# A minibinder at the surface of CheY

A helical tryptophan, the largest side chain in the site, marks the surface studied here on the chemotaxis protein CheY from Planctomycetota. It belongs to an aromatic patch that adjoins a stretch of aliphatic residues.

Target sequence: MPTVLLVEDEDNVRLLYQQELEERGYEVICAADGKAAVELAQRAAPDVVIMDINLPEKMDGIESMSRILSQNKDIPVIINTGYSEYQDNFMSWAADAYILKSSDVGPLIDAVEDALRRRASSQPD

Starting minibinder, 91 residues: SREKVERVLKQLVEKLKAGGEDALLEINKIMAENLGFKELEEVARLAKEVAEEIEPDSEEARELKENLEFLVKNVMLYAAMYFAYFGFNNQ

Co-folded model of the target and the binder:
Amino acid sequence: MPTVLLVEDEDNVRLLYQQELEERGYEVICAADGKAAVELAQRAAPDVVIMDINLPEKMDGIESMSRILSQNKDIPVIINTGYSEYQDNFMSWAADAYILKSSDVGPLIDAVEDALRRRASSQPD
Amino acid sequence: SREKVERVLKQLVEKLKAGGEDALLEINKIMAENLGFKELEEVARLAKEVAEEIEPDSEEARELKENLEFLVKNVMLYAAMYFAYFGFNNQ
């Protein structure tokens, strides 16, 4: 059962995403800030990370993401943002997905499935 | 400037290799203080090119290659988050 670390500080958004992911068979662990996300990533070793960037506090998110990647460089990272248009040129290099935040959770779920599929096919048995 | 990109990448590699609790904070500060948007992409591109040229035939070479590959991912994630912030504020 894949484990998703969901980093999201908005209660309503966090509950929605957690419920949708759990209905699809994922175990979801939630962090409301970057420090909690780093601690949970260390203890739970999630299979994928969803980062919801809160613009006023994005430096905390950037720092926590770097710390999580330092622990596990192969972990897929999905960036969930309300801001879409300026990032297309970078996303093919590093992030496993860059998702426009929406009431439609479908694209986020697809990105999670894609990231886990790619990770499973690249891992040695 | 190409010279600046090379200098900053070297600084990032040295900080990552040295490690420690504050290494990630220092890497982020170096990028924030020295690099604009286009230069972040150039640093990541250079890190990728150097990593691809490294033969991992020793522990030191393997670690350098891994550190550079990590920096590519970290720098591009930083740029994605940074660009979202500045694009939002500059509309």
């Amino acid at each position: 059962m894949p484990t998703v670390l969901l980093v999201e500080d908005e209660d309503n958004v966090r509950l929605l995403y957690q419920q949708e992911l759990e209905e699809r068979g994922y175990e979801v662990i939630c962090a409301a800030d970057g420090k909690a996300a780093v601690e949970l990533a260390q203890r739970a070793a999630p299979d994928v990370v969803i980062m919801d960037i809160n613009l006023p506090e994005k430096m905390d998110g950037i720092e926590s993401m770097s710390r999580i990647l330092s622990q596990n460089k192969d972990i897929p990272v999905i960036i969930n943002t309300g801001y879409s248009e300026y990032q297309d040129n970078f996303m093919s290099w590093a992030a496993d997905a860059y998702i426009l935040k929406s009431s439609d959770v479908g694209p986020l779920i697809d990105a999670v499935e894609d990231a886990l599929r790619r990770r499973a096919s690249s891992q040695p048995d | 400037s190409r010279e600046k990109v090379e200098r900053v990448l070297k600084q990032l590699v040295e900080k990552l290799k040295a490690g420690g609790e504050d290494a990630l904070l220092e890497i982020n500060k170096i990028m924030a203080e020295n690099l604009g948007f286009k230069e972040l992409e150039e640093v990541a591109r250079l890190a990728k090119e150097v990593a691809e040229e490294i033969e991992p035939d020793s522990e030191e070479a393997r670690e350098l290659k891994e550190n550079l590959e990590f920096l590519v991912k970290n720098v591009m994630l930083y740029a994605a988050m940074y660009f979202a912030y500045f694009g939002f504020n500059n509309q």

The binder's helix 4 runs across the site, with helix 3 beside target F90 and W93 and helix 2 against the target helix bearing S66. Each trial mutates the best design so far and is compared with it. All structures and binding effects described here are computed, not measured.

## The edges of the interface

The F to Y variant at position 83 is built from the starting design and is predicted to bind about as strongly. This helix 4 ring exchanges target Y86 for target Y83, which binder A84 releases. One aromatic partner apparently substitutes for another, and the mutation is not kept.

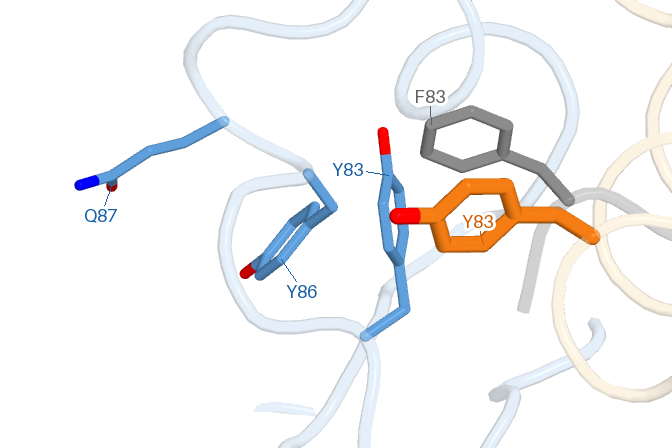
F to Y at position 83, with the old side chain gray, the new one orange and target Y83, Y86 and Q87 blue. Only one of the repeated predictions is pictured each time, with dashes for its possible hydrogen bonds; only those that persist from model to model count as bonds in the text.

If E to I at position 41 and F to D at position 86 are introduced, the target is expected to find an essentially unchanged partner. In helix 3, I41 only grazes target F90, on which the glutamate rested, while loop position 86 stays at the fringe of target K58. Even a complementary charge brings no evident gain, and neither mutation is retained.

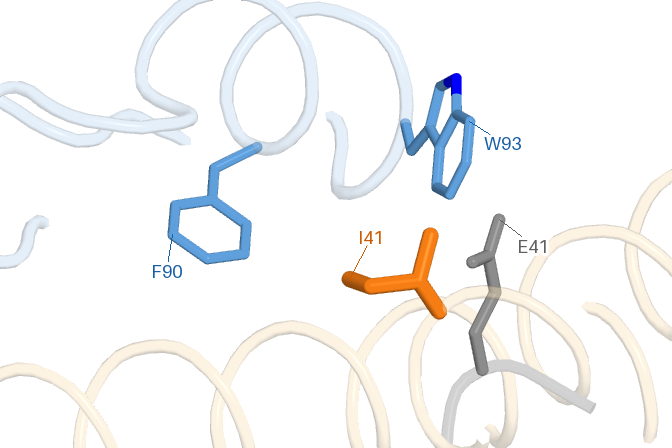
E to I at position 41, beside target F90 and W93.

Set against the starting design, L to M at position 25 with Q to I at position 91 gives indistinguishable predicted binding. Methionine lies against target E63 as leucine did, and the binder's terminal residue finds no lasting partner in either form. Helix 3 trades target F90 contacts for one with W93, and the starting design stands.

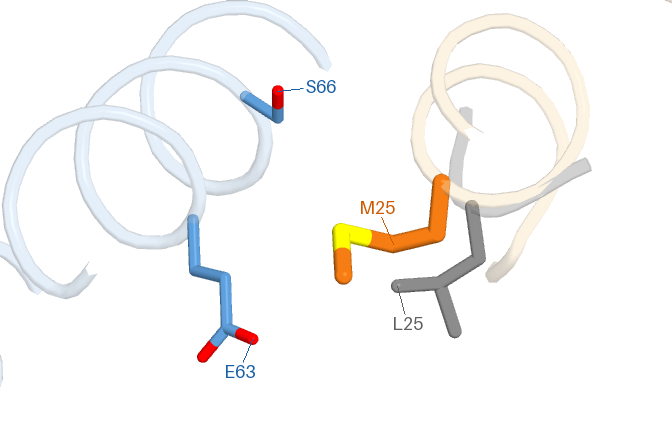
L to M at position 25 near target E63 and S66, with the old binder laid onto the new pose.

For F to W at position 86 with F to L at position 88, modelled binding is steady. Tryptophan gives up a marginal contact with target K58, while leucine still covers target Y83. This binder loop seems tolerant of changes in size, and neither mutation is carried forward.

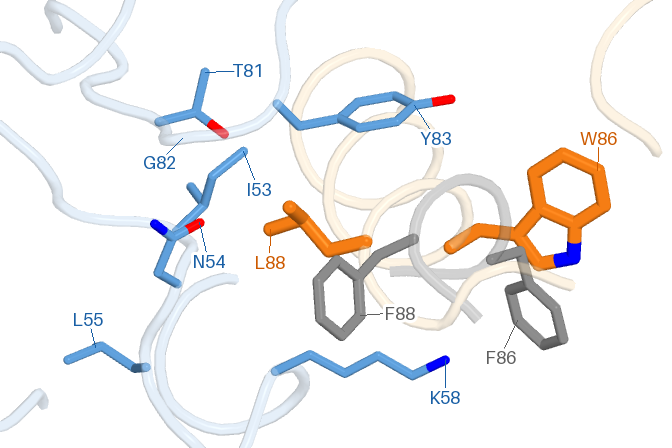
F to W at position 86 and F to L at position 88, with target residues including L55, K58 and Y83.

## The aromatic patch and the aliphatic floor

A to I at position 44 and L to I at position 77 are evaluated together, and the prediction is favorable. I44 offers target W93 more nonpolar surface, and binder F37 gains target N89 and W93. I77 keeps target M65 and V77 but loses I79 and A95. Better coverage of the tryptophan may outweigh that loss, although neither mutation is isolated. Both are kept.

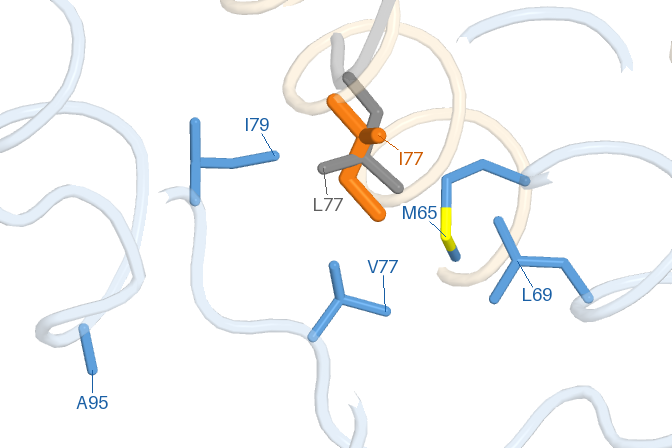
L to I at position 77, among target M65, L69, V77, I79 and A95.

Built from this new design, the variant with F to Y at position 37 and M to L at position 76 is predicted to be a far weaker binder. Beforehand, F37 spans target Y86, N89, F90 and W93, and M76 meets W93 and A94. The variant cannot be placed reliably, so its contacts offer no explanation, and it is discarded.

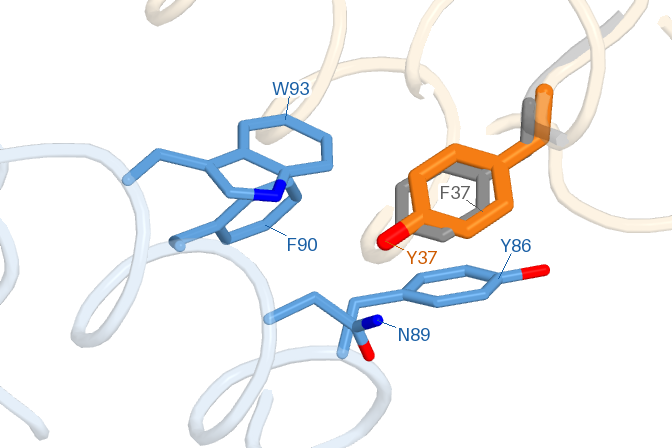
F to Y at position 37, laid onto the earlier design's pose beside target Y86, N89, F90 and W93.

If I to L at position 77 and Y to R at position 82 are introduced, the target is predicted to find a tighter partner. The restored leucine reaches target I79 again. Arginine only brushes target I62, where the tyrosine rested, but binder Y78 takes up that contact. Either mutation could supply the gain, and both join I44 in the best design so far.

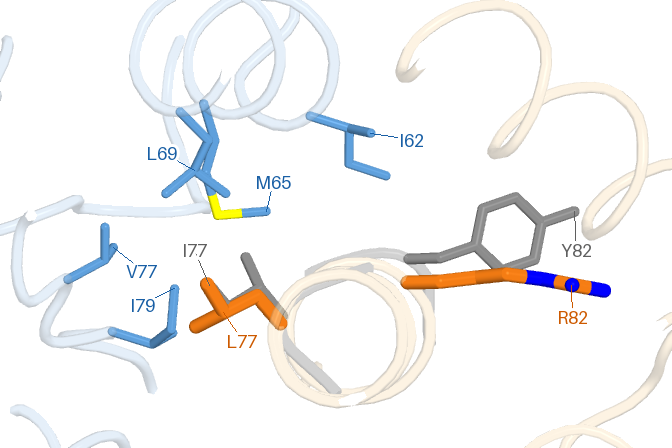
I to L at position 77 and Y to R at position 82, with target I62, M65, L69, V77 and I79.

Set against that design, F to L at position 37 with Y to H at position 78 shows inferior computed binding. L37 retains target Y86 and F90 but loses N89 and W93, and H78 scarcely reaches target I62. Both smaller side chains probably bury less nonpolar surface, and neither is adopted.

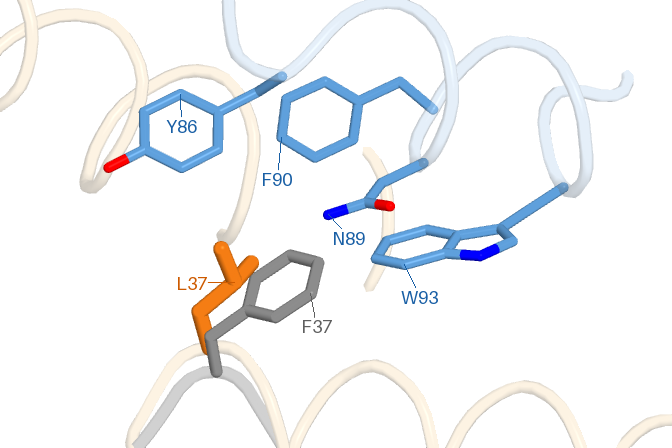
F to L at position 37, facing target Y86, N89, F90 and W93.

For L to I at position 24 with F to L at position 37, predicted binding is far lower. In helix 2, I24 keeps target S66 but loses L69, while L37 now misses target N89 and F90. The binder shifts, and its D22 loses a salt bridge to target R67. Loosening two helices at once may explain the severity, and the pair is rejected.

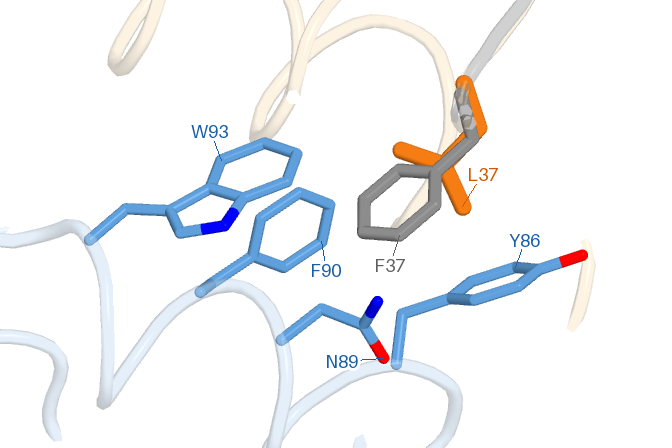
F to L at position 37, with target Y86, N89, F90 and W93.

V replaces F at position 83 in the next trial, and the computed effect is unfavorable. Valine touches target Y86, F90 and M91, but its backbone lacks phenylalanine's hydrogen bond to target S84. The pose moves and binder F37 loses much of the aromatic patch, which may outweigh the new contacts. Phenylalanine stays.

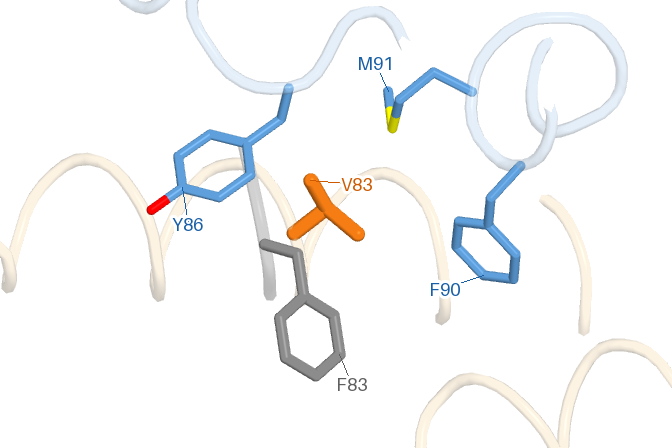
F to V at position 83, near target Y86, F90 and M91.

## Around target M65 and S66

The N to H variant at position 74 is built from the best design so far and is predicted to be a far stronger binder. By this stage the helix 4 asparagine only skims target S66 and L69, whereas histidine hydrogen-bonds to S66 and lies against M65. Its ring offers both polar atoms and a flat face, which plausibly suits a hydroxyl next to a methionine. H74 is carried forward.

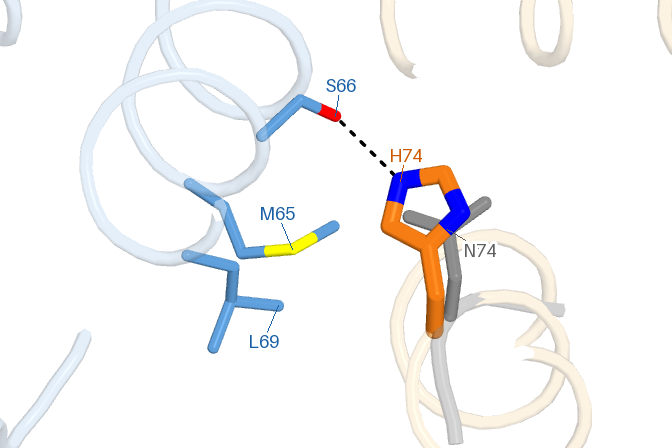
N to H at position 74, beside target M65, S66 and L69.

With L to V at position 24 and A to V at position 79, the target is expected to find a much looser partner. V24 falls short of target L69, and the binder's V79 loses alanine's contact with target W93. The pose shifts, drawing binder F37 off target N89, F90 and W93. Lost reach at one position and crowding at the other may both contribute, and the pair is dropped.

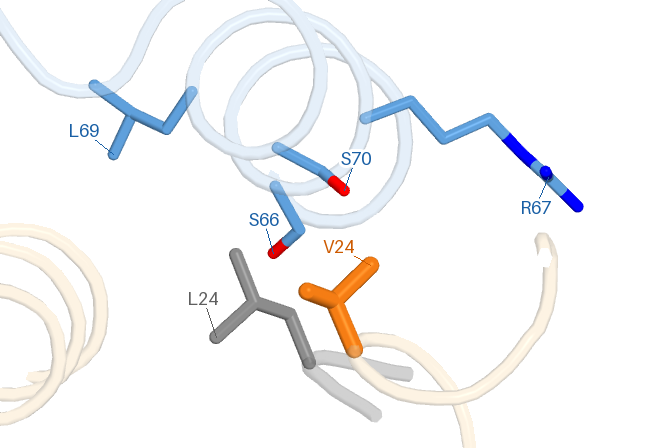
L to V at position 24, opposite target S66, R67, L69 and S70.

Compared with the best design so far, L to R at position 77 gives greatly inferior modelled binding. Arginine still meets target M65 and V77 but loses I79, and binder F70 parts from target L69. Burying a charge among nonpolar side chains is the likely cost, so leucine remains.

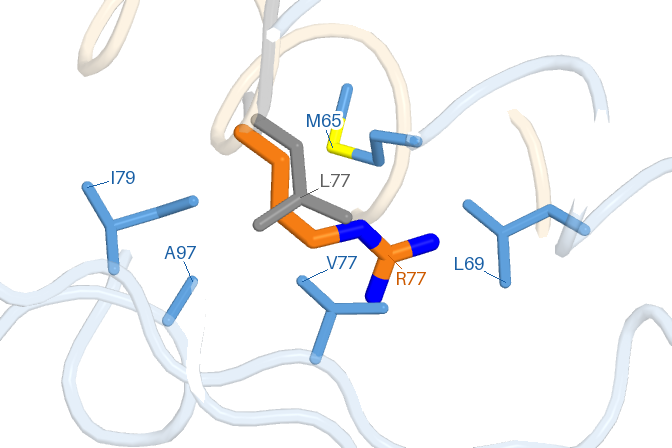
L to R at position 77, among target M65, L69, V77, I79 and A97.

## Polar contacts and their nonpolar neighbors

For K to A at position 17 with E to F at position 41, predicted binding is lower. Position 17, in helix 1, has no stable target contact either way. F41 lies on target N89, F90 and W93 but forfeits glutamate's hydrogen bond to N89, and binder F37 loses N89 and W93. The two rings may compete for one surface, and neither mutation is kept.

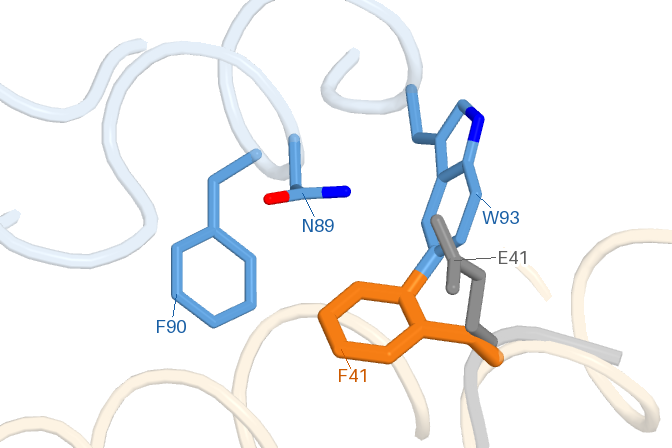
E to F at position 41, against target N89, F90 and W93.

K to N at position 73 and F to L at position 86 are evaluated together, and the prediction is strongly unfavorable. The binder's lysine hydrogen-bonds to the backbone of target K73 and I75, which the shorter asparagine presumably cannot reach. L86 also loses phenylalanine's contact with target K58. The effects are not separated here, and both mutations are set aside.

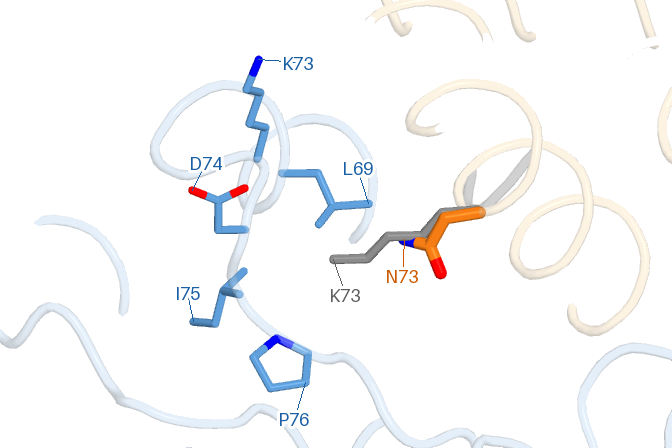
K to N at binder position 73, near target L69, K73, D74, I75 and P76.

The variant with E to Q at position 41 and L to Y at position 77 is modelled as a far weaker binder. Q41 keeps target W93 but loses the hydrogen bond to N89. Y77 retains leucine's partners, adding target L69 and a hydrogen bond to the backbone of target V77. Contacts alone do not explain so large a decline, though a bulky, polar ring may fit poorly here. The variant is discarded.

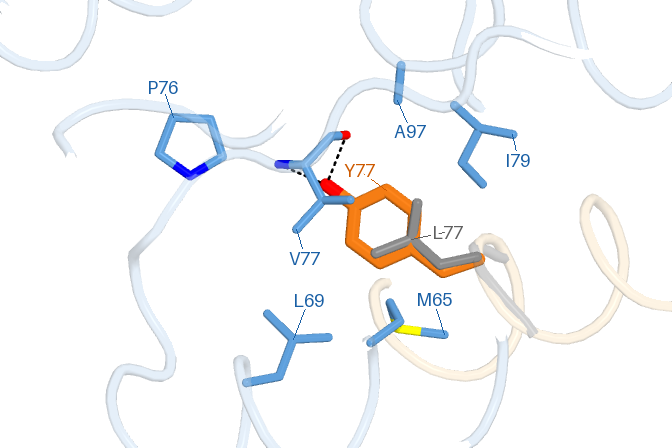
L to Y at position 77, with target residues including M65, L69, V77 and I79.

If F to L at position 83 is introduced, the target is predicted to find a looser partner, and the mutation is not kept. Leucine holds target Y86 and adds F90, but the backbone hydrogen bond to target S84 disappears and binder F37 again loses contacts. Since tyrosine is tolerated in the starting design while valine and leucine fare worse later, this position appears to prefer an aromatic ring.

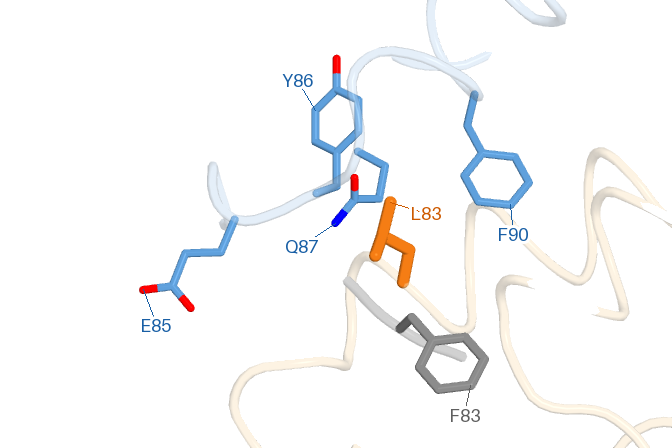
F to L at position 83, beside target E85, Y86, Q87 and F90.

Set against the best design so far, L to T at position 24 shows far inferior predicted binding. Threonine keeps target S66 and S70 and hydrogen-bonds to the S66 backbone, but loses L69, as isoleucine and valine do. These β-branched residues seem to lack leucine's reach, although only threonine is tested alone. Leucine is retained.

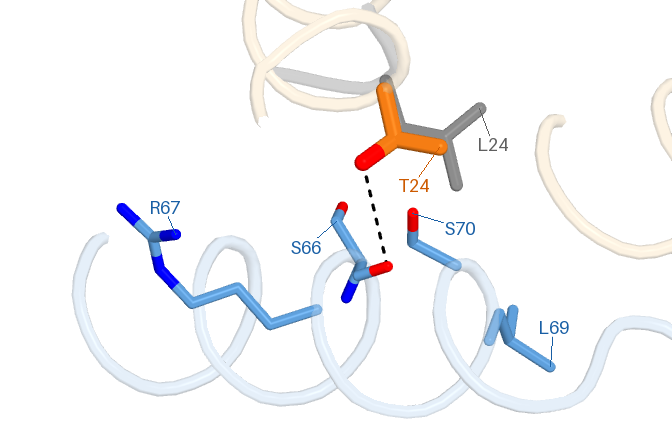
L to T at position 24, opposite target S66, R67, L69 and S70.

## The interface as a whole

The best design overall carries A to I at position 44, N to H at position 74 and Y to R at position 82. Its interface is confidently modelled, and its predicted binding is far better than that of the start.

Final sequence: SREKVERVLKQLVEKLKAGGEDALLEINKIMAENLGFKELEEVIRLAKEVAEEIEPDSEEARELKENLEFLVKHVMLYAAMRFAYFGFNNQ

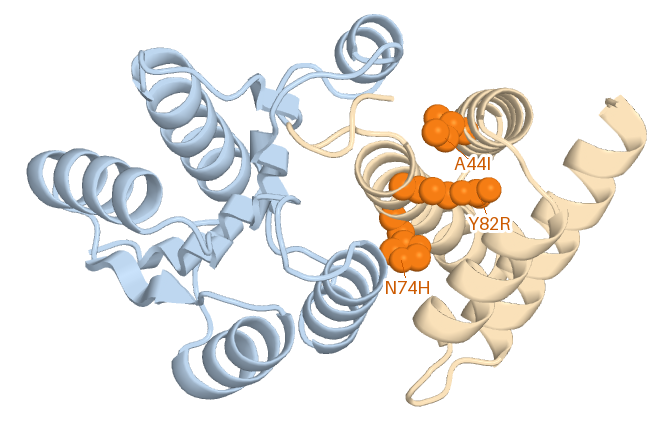
The final complex, with the target pale blue, the binder pale orange and side chains that differ from the start as orange spheres.

The predictions favor a nonpolar center on helix 4, with binder L77 and the unvaried M81 against target M65 and I79. Beside them, histidine at position 74, pairing a hydrogen bond to target S66 with packing, gives the clearest individual gain. Leucine at position 24 reaches target L69, and the aromatic patch appears best served by rings at binder positions 37 and 83. Paired mutations give less certain support to binder I44 and a small residue at 79 against target W93, and to the hydrogen bonds of binder E41 and K73.

The predictions argue against arginine, and probably tyrosine, at position 77, β-branched residues at 24, and aliphatic replacements at 83 and probably 37. They also favor judging a mutation across the whole interface, since a side chain that gains contacts can cost its neighbors theirs.